A binder for this site on a phage associated protein from Pseudomonadota faces a problem of mixed chemistry. The target's helices display greasy side chains among histidines, amides and positively charged groups, and burying the former must not strand the latter without water or a partner.

Target sequence: MENLEKRTQEVVFQTCLLLIKHFRNLIEFQNETNQIRLGYNSRIFEHMLHKEDSFVFLGESEKAAATTDRCRLEHVVPCSYMIDELDKLIKQKDYSDEELATALQKNWKVARITLEEAGYLDAKSGAGLKSKMPDGWDFMVGRPEERLEVAGIKLLPKQS

Starting design, a 63-residue minibinder: SPSIEFIRVLKRNKEEIPDPELYLHAVQAGLAVADEDGEEFTEEEKAEAQRVYEEAEEDVRSQ

In silico complex, binder last:
Amino acid sequence: MENLEKRTQEVVFQTCLLLIKHFRNLIEFQNETNQIRLGYNSRIFEHMLHKEDSFVFLGESEKAAATTDRCRLEHVVPCSYMIDELDKLIKQKDYSDEELATALQKNWKVARITLEEAGYLDAKSGAGLKSKMPDGWDFMVGRPEERLEVAGIKLLPKQS
Amino acid sequence: SPSIEFIRVLKRNKEEIPDPELYLHAVQAGLAVADEDGEEFTEEEKAEAQRVYEEAEEDVRSQ
């Protein structure tokens, strides 16, 4: 079981490395042509990384596990935030492709949460974290689950 | 169209992609996004994309 998970994470790392290499090329190409397509970048990442549920699944919340009601697969770090941060980091040229791929792998995760939890997470009257991470969160070293934790959404421990 | 441009970037950098299955998957992802976004390829672009796809499949078959 752990060997299968370890091999899965190795495949996910290689996928992330490919995405970083291609995203760098895409950014260079788009800058040369002065064309930017809104949302295109997140769609290509989605297609590459959600090949299998196990690639990106981080877990489910306590409330999600306790209900048969419909739930939502929530990106623990919002996709638009991820793409914007990667764009900045690639342009800064401070990190290798491998370092960026490691960070991408860490952060491109989904969790199963209830619709009520998702509403609270997004709403200004709730946590107000619809398209952002908590203040001070760092793409390279921050914990991806921090956004959910600040909103009081607790993920169950992974079984081993 | 951004998807044909992405496929051209993939082809240009193919030798830096170590796994033929990852390369094929990336080409397929580009084509899938083009379809979802309703991108219109010229006949020349369609032929170009088809050639890249077929080469990617052959690389996987031949490993």

Nothing here is measured in a lab: the structures are predicted, and each outcome reflects how a model rates the interface. Every round edits the parent, meaning the best binder so far, and its edits carry forward only if the variant scores above that parent.

Q: Binder H25 lies against target M48 and hydrogen bonds to its backbone, while loop residue E39 grazes target Y40. What does H25M+E39Y do?

A: It scores below the parent, and the model cannot place the binder reliably. Methionine cannot reproduce histidine's hydrogen bond, a plausible cost, though E39Y may contribute.

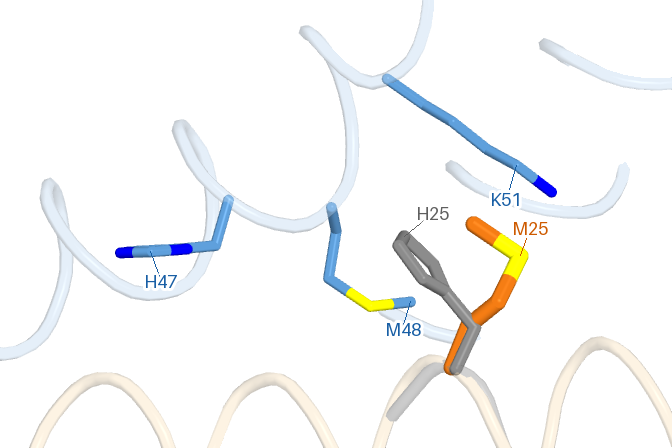
H25M is overlaid on the parent's pose near target H47, M48 and K51, with the old side chain gray, the new one orange and target residues blue. Dashes in these pictures mark polar contacts in a single prediction; the text goes by what most predictions agree on, which may be fewer bonds.

Q: Binder L10 has no steady target contact, and E36 touches and hydrogen bonds to target H47. How does L10G+E36H fare?

A: Predicted binding weakens, and the pose becomes uncertain. Glycine may loosen the binder's first helix, while E36H removes an acid from a basic neighborhood.

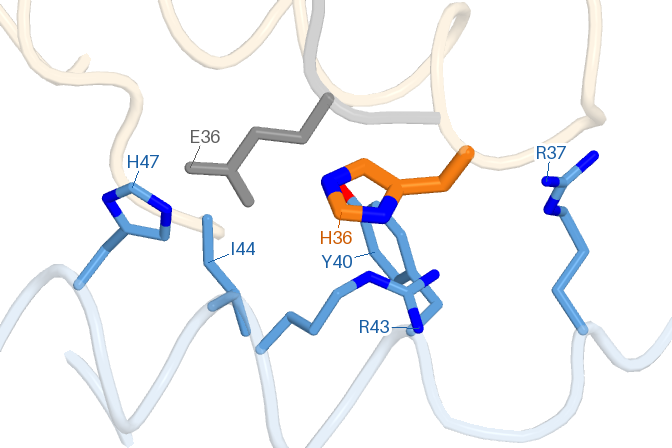
E36H is overlaid on the parent's pose near target R43 and H47.

Q: In the first helix, binder F6 rests on target H22 and I44, and V9 on target N25. What follows from F6K+V9H?

A: The variant scores below the parent, with no dependable pose. Exchanging both hydrophobic side chains for polar ones probably makes this face harder to bury.

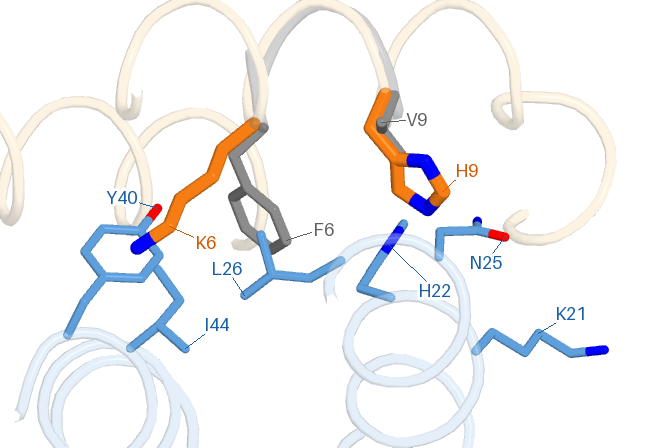
F6K+V9H is overlaid on the parent's pose near target H22, N25 and I44.

Q: Binder V9 meets target N25, and L22, in the second helix, meets target Q14 and T15. What about V9F+L22I?

A: It scores far above the parent and replaces it. F9 spreads across target L18, K21, H22 and N25, while I22 shifts to target V11. The ring's broad coverage of a helix surface is a likely reason, but neither edit is tested alone.

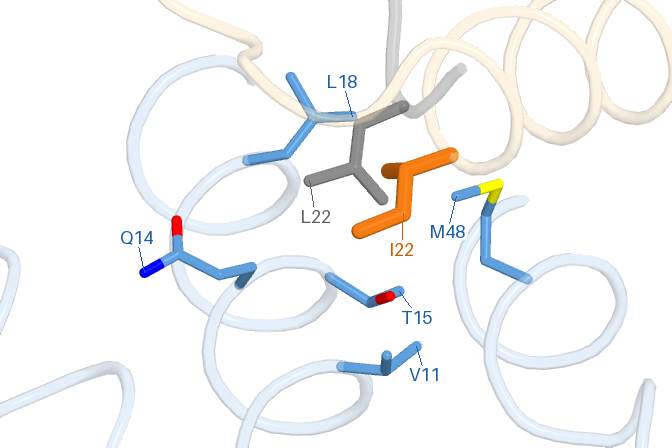
L22I is shown with target V11, Q14 and T15.

Q: Binder R12 brushes target N25, and loop residue D19 brushes target V11. How does R12K+D19S compare?

A: The variant is predicted to bind more weakly. Neither new residue holds a steady contact, although binder P18 now meets target Q14. Such marginal changes do not clearly explain the loss.

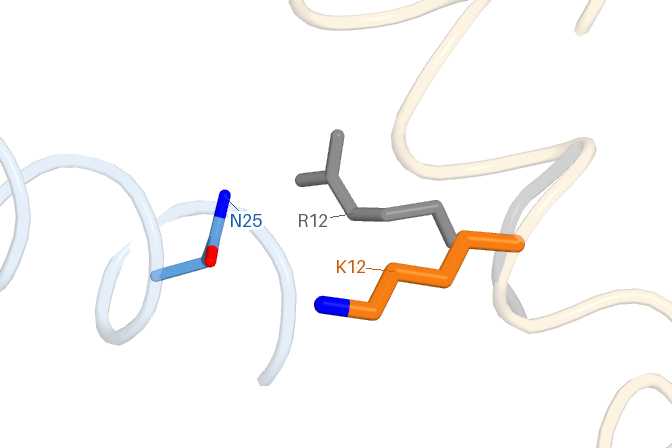
R12K is shown with target N25.

Q: Binder F6 covers target H22 and I44, and V33 sits against target R43, I44 and H47. What happens with F6H+V33D?

A: It falls far below the parent, and no reliable pose emerges. Both edits put polar groups where target I44 was covered. Stripping water from aspartate probably costs more than nearby target R43 can repay.

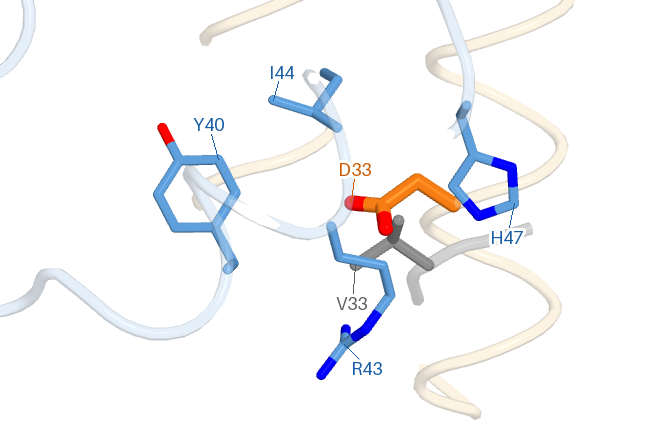
V33D is shown with target Y40, R43, I44 and H47.

Q: Binder I22 touches target V11, and A26 touches target M48. What is the effect of I22W+A26E?

A: Predicted binding is much weaker, and the binder's placement is uncertain. Tryptophan may be too bulky here, and glutamate would press a charge against a nonpolar methionine.

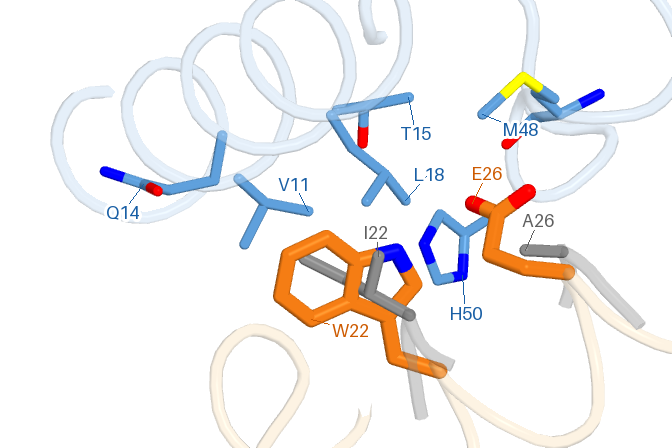
I22W+A26E is shown with target V11, L18 and M48.

Q: Binder R12 just reaches target N25, while A29 lies against target H47 and M48. Where does R12Q+A29L land?

A: It scores far below the parent, without a trustworthy pose. Alanine probably lets the second helix approach more closely than leucine allows, though R12Q could share the blame.

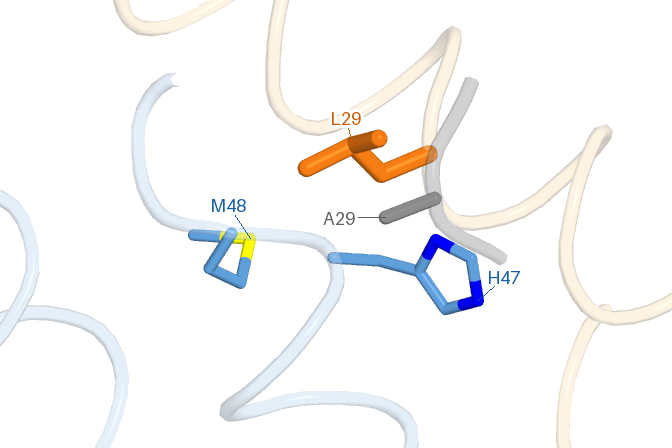
A29L is shown with target H47 and M48.

Q: In this parent, binder H25 hydrogen bonds to the backbone of target H47 and touches target M48, and A29 contacts both. What does H25L+A29Y do?

A: The model predicts much weaker binding and settles on no clear pose. Leucine's side chain cannot hydrogen bond, and tyrosine may overfill the space that alanine occupies.

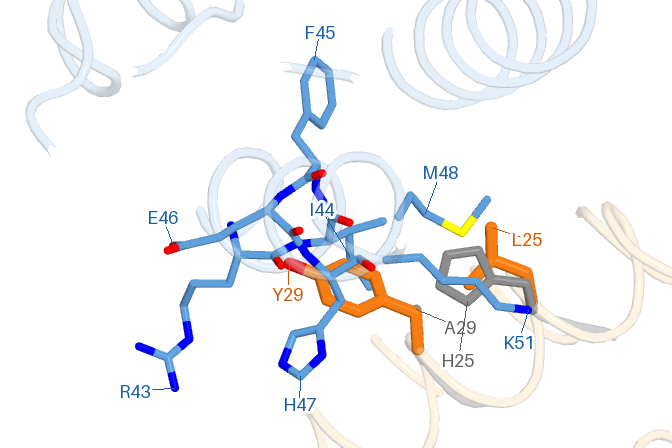
H25L+A29Y is overlaid on the parent's pose near target I44, H47 and M48.

Q: Binder F9 spans target L18, K21, H22 and N25, and D37 forms a salt bridge with target R43. How does F9Y+D37E fare?

A: It scores below the parent. E37 keeps the salt bridge, but Y9 loses target L18, which binder F6 picks up, and binder A29 leaves target H47. The added hydroxyl or the longer acid may nudge the helices out of their fit.

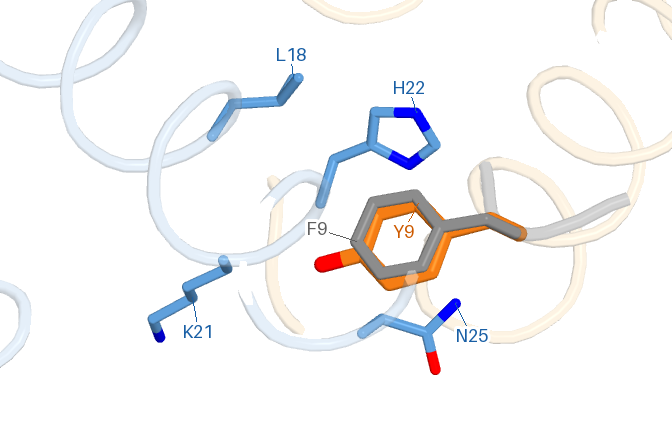
F9Y is shown with target L18, K21, H22 and N25.

Q: Binder H25 engages target M48 and the backbone of target H47, while G30 skims target I44. What comes of H25Y+G30W?

A: Binding is predicted to be far weaker, with no reliable placement. Tryptophan may wedge the helices apart, and tyrosine is unlikely to match histidine's hydrogen bond geometry.

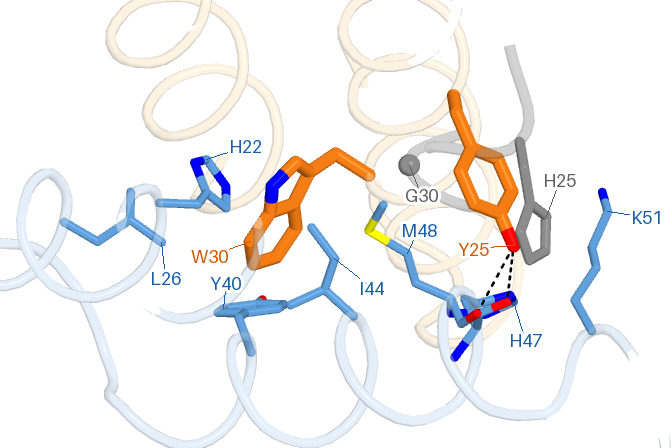
H25Y+G30W is shown with target I44, H47 and M48.

Q: Binder P2, at the start of the first helix, touches target Y40, and A32 grazes target H47. What about P2I+A32Q?

A: The variant is predicted to bind far more tightly and becomes the parent. I2 nestles among target L26, F29, Q35, I36, R37 and Y40, and its backbone hydrogen bonds to target Q35. Q32 rests on target H47. Binder S3 and E5 gain hydrogen bonds to target R37 and N25 respectively, and binder D37 settles against target R37, while binder A29 loses target H47. Isoleucine offers a branched hydrophobic side chain and a backbone NH that proline lacks, which may anchor this end, but its share cannot be separated from that of Q32.

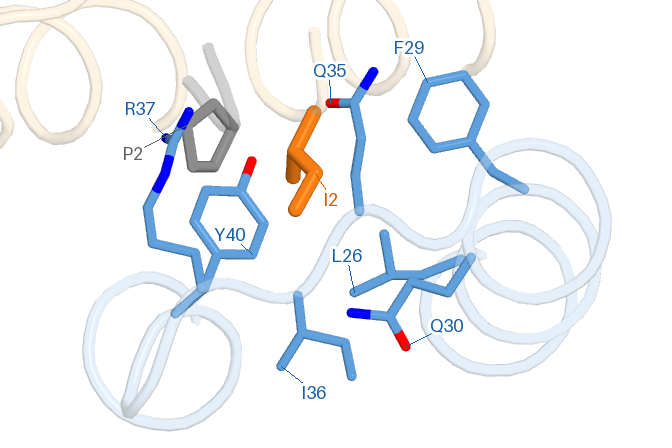
P2I is shown with target L26, F29, Q35, I36, R37 and Y40.

Q: Binder H25 bonds to the backbone of target H47 and touches target M48 and K51. Binder V33 meets target Y40, R43, I44 and H47. How does H25Y+V33A compare?

A: It scores far below the parent. Y25 trades those partners for target H50, and A33 keeps only target R43 and I44. Binder A29 and E36 gain some packing, but I2 loses target Q35 and R37, and S3 loses its bond to target R37. A poorer fit along the second helix may thus disturb the first.

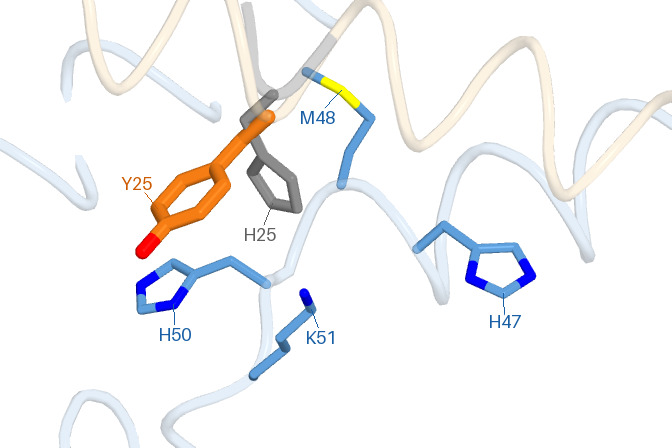
H25Y is shown with target H47, M48, H50 and K51.

Q: Binder S1 lightly touches target F29 and Q35, and L10 now rests on target L18. What does S1D+L10A do?

A: Predicted binding is weaker. D1 stays as peripheral as serine, while A10 has no steady contact. Binder I2 loses target I36, although binder F6 reaches target M48 and binder P18 reaches target Q14. Reduced cover over target L18 is a plausible cause.

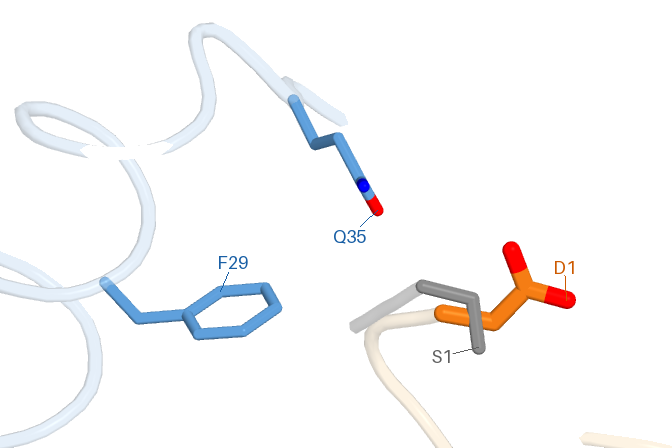
S1D is shown with target F29 and Q35.

Q: Binder A29 sits on target M48, and E36 hydrogen bonds to target H47. What follows from A29G+E36D?

A: The design drops far below the parent. G29 only skims target I44 and H47, and D36 has no steady partner. Binder H25 loses its backbone partner and target K51, and F9 loses target L18. Both shortened residues apparently fall short, and glycine may also destabilize the helix.

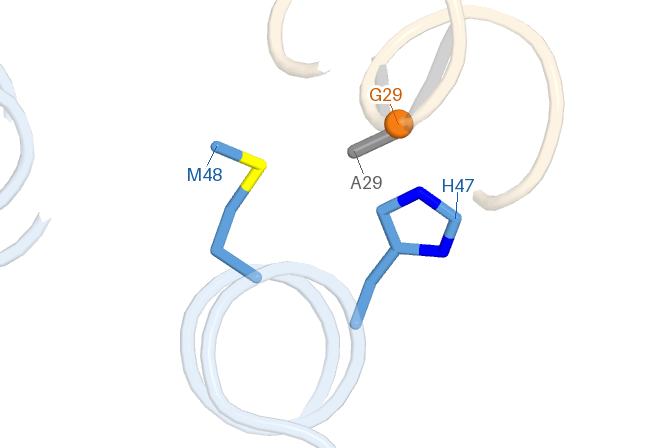
A29G is shown with target H47 and M48.

Q: Binder F6 lies on target H22 and I44, and L10 on target L18. How does F6H+L10P fare?

A: It is predicted to bind much more weakly, and in a different pose. H6 holds no steady contact, and P10 grazes target E116, outside the site. Proline probably disrupts the first helix, while histidine makes its contact face less hydrophobic.

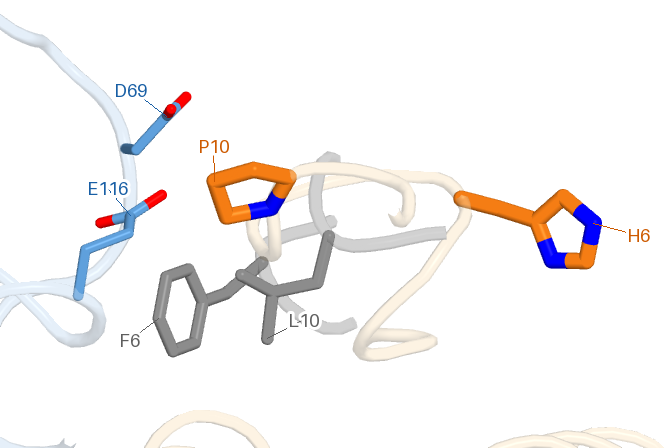
F6H+L10P is shown near target D69 and E116, with the parent laid onto the variant's pose.

Q: Binder E5 hydrogen bonds to target N25 and leans on target F29, while E36 bonds to target H47. What is the effect of E5I+E36R?

A: The variant scores far below the parent. I5 contacts target L26 and F29 but gives up the hydrogen bond, and R36 brings a positive charge close to target R43. Binder D37 gains packing against target R43, while I2 loses target F29, Q35 and R37. Repulsion and lost hydrogen bonds likely outweigh the new contacts.

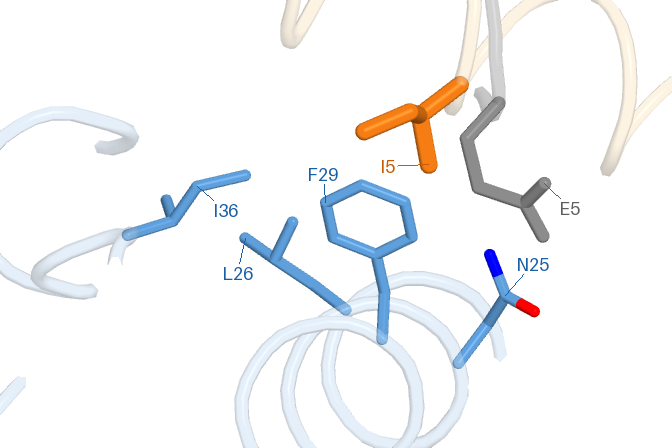
E5I is shown with target N25, L26, F29 and I36.

Q: Binder I22 rests on target V11, and E39 now forms a salt bridge with target R37. Where does I22T+E39D land?

A: It comes in below the parent. D39 preserves the salt bridge, but T22 only brushes target V11, T15 and M48, and binder H25 loses target K51. The smaller, more polar threonine may cover this patch less well.

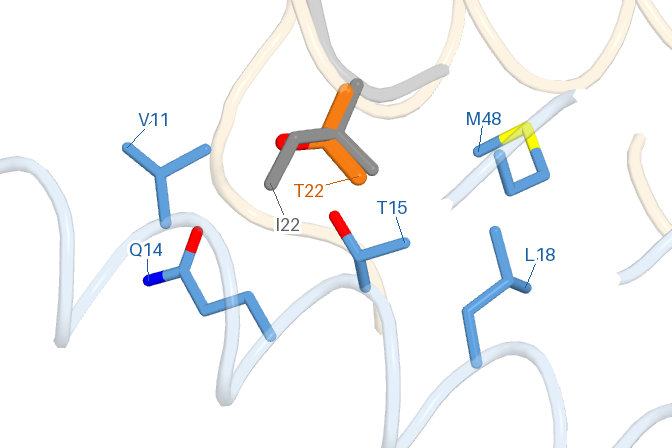
I22T is shown with target V11, T15 and M48.

Q: Binder H25 engages target M48, K51 and the H47 backbone, and V33 contacts target Y40, R43, I44 and H47. What happens with H25W+V33Y?

A: Weaker binding is predicted. W25 reaches target V11, M48, K51 and F55 without the hydrogen bond, and Y33 keeps all of valine's partners except target H47. Binder I2 loses target Q35 and I36, and S3 its bond to target R37. The larger rings seem to be accommodated at the expense of the first helix.

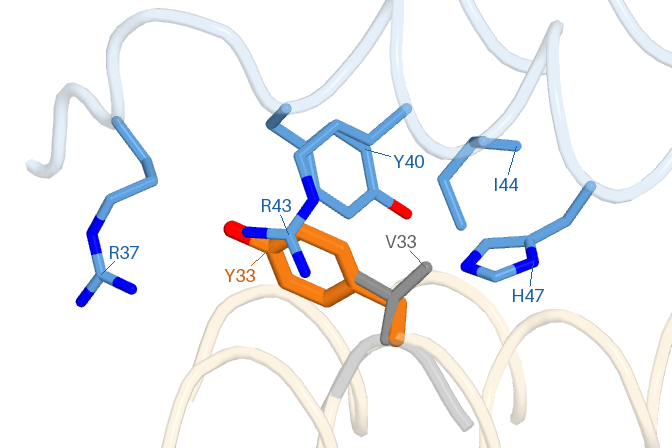
V33Y is shown with target Y40, R43, I44 and H47.

The best design carries P2I+V9F+L22I+A32Q, has a confidently modelled interface and scores far above the start: SISIEFIRFLKRNKEEIPDPEIYLHAVQAGLQVADEDGEEFTEEEKAEAQRVYEEAEEDVRSQ

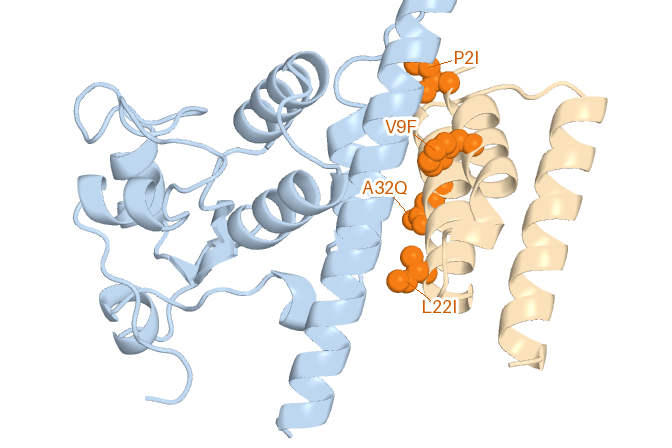
The final complex shows the target in pale blue and the binder in pale orange, with the side chains from P2I+V9F+L22I+A32Q as orange spheres.

The predictions favor a hydrophobic face along the binder's first helix: a branched I2 among target L26, F29, I36 and Y40, phenylalanines at 6 and 9 around target H22, and L10 over target L18. On the second helix they favor I22 against target V11, small residues at 26, 29 and 30, and valine at 33 over target I44. Alanine appears to suit position 29 better than either glycine or bulk.

Around this core, the favored polar groups are binder H25 bonding to the target backbone, Q32 and E36 reaching target H47, S3 and E5 supplying hydrogen bonds, and acids at 37 and 39 facing the target's arginines. Because all edits come in pairs, each preference is an inference. The predictions argue against polar replacements on the hydrophobic face, bulk where the helices approach closely, new glycine or proline within a helix, replacing binder H25, and positive charge beside target R43.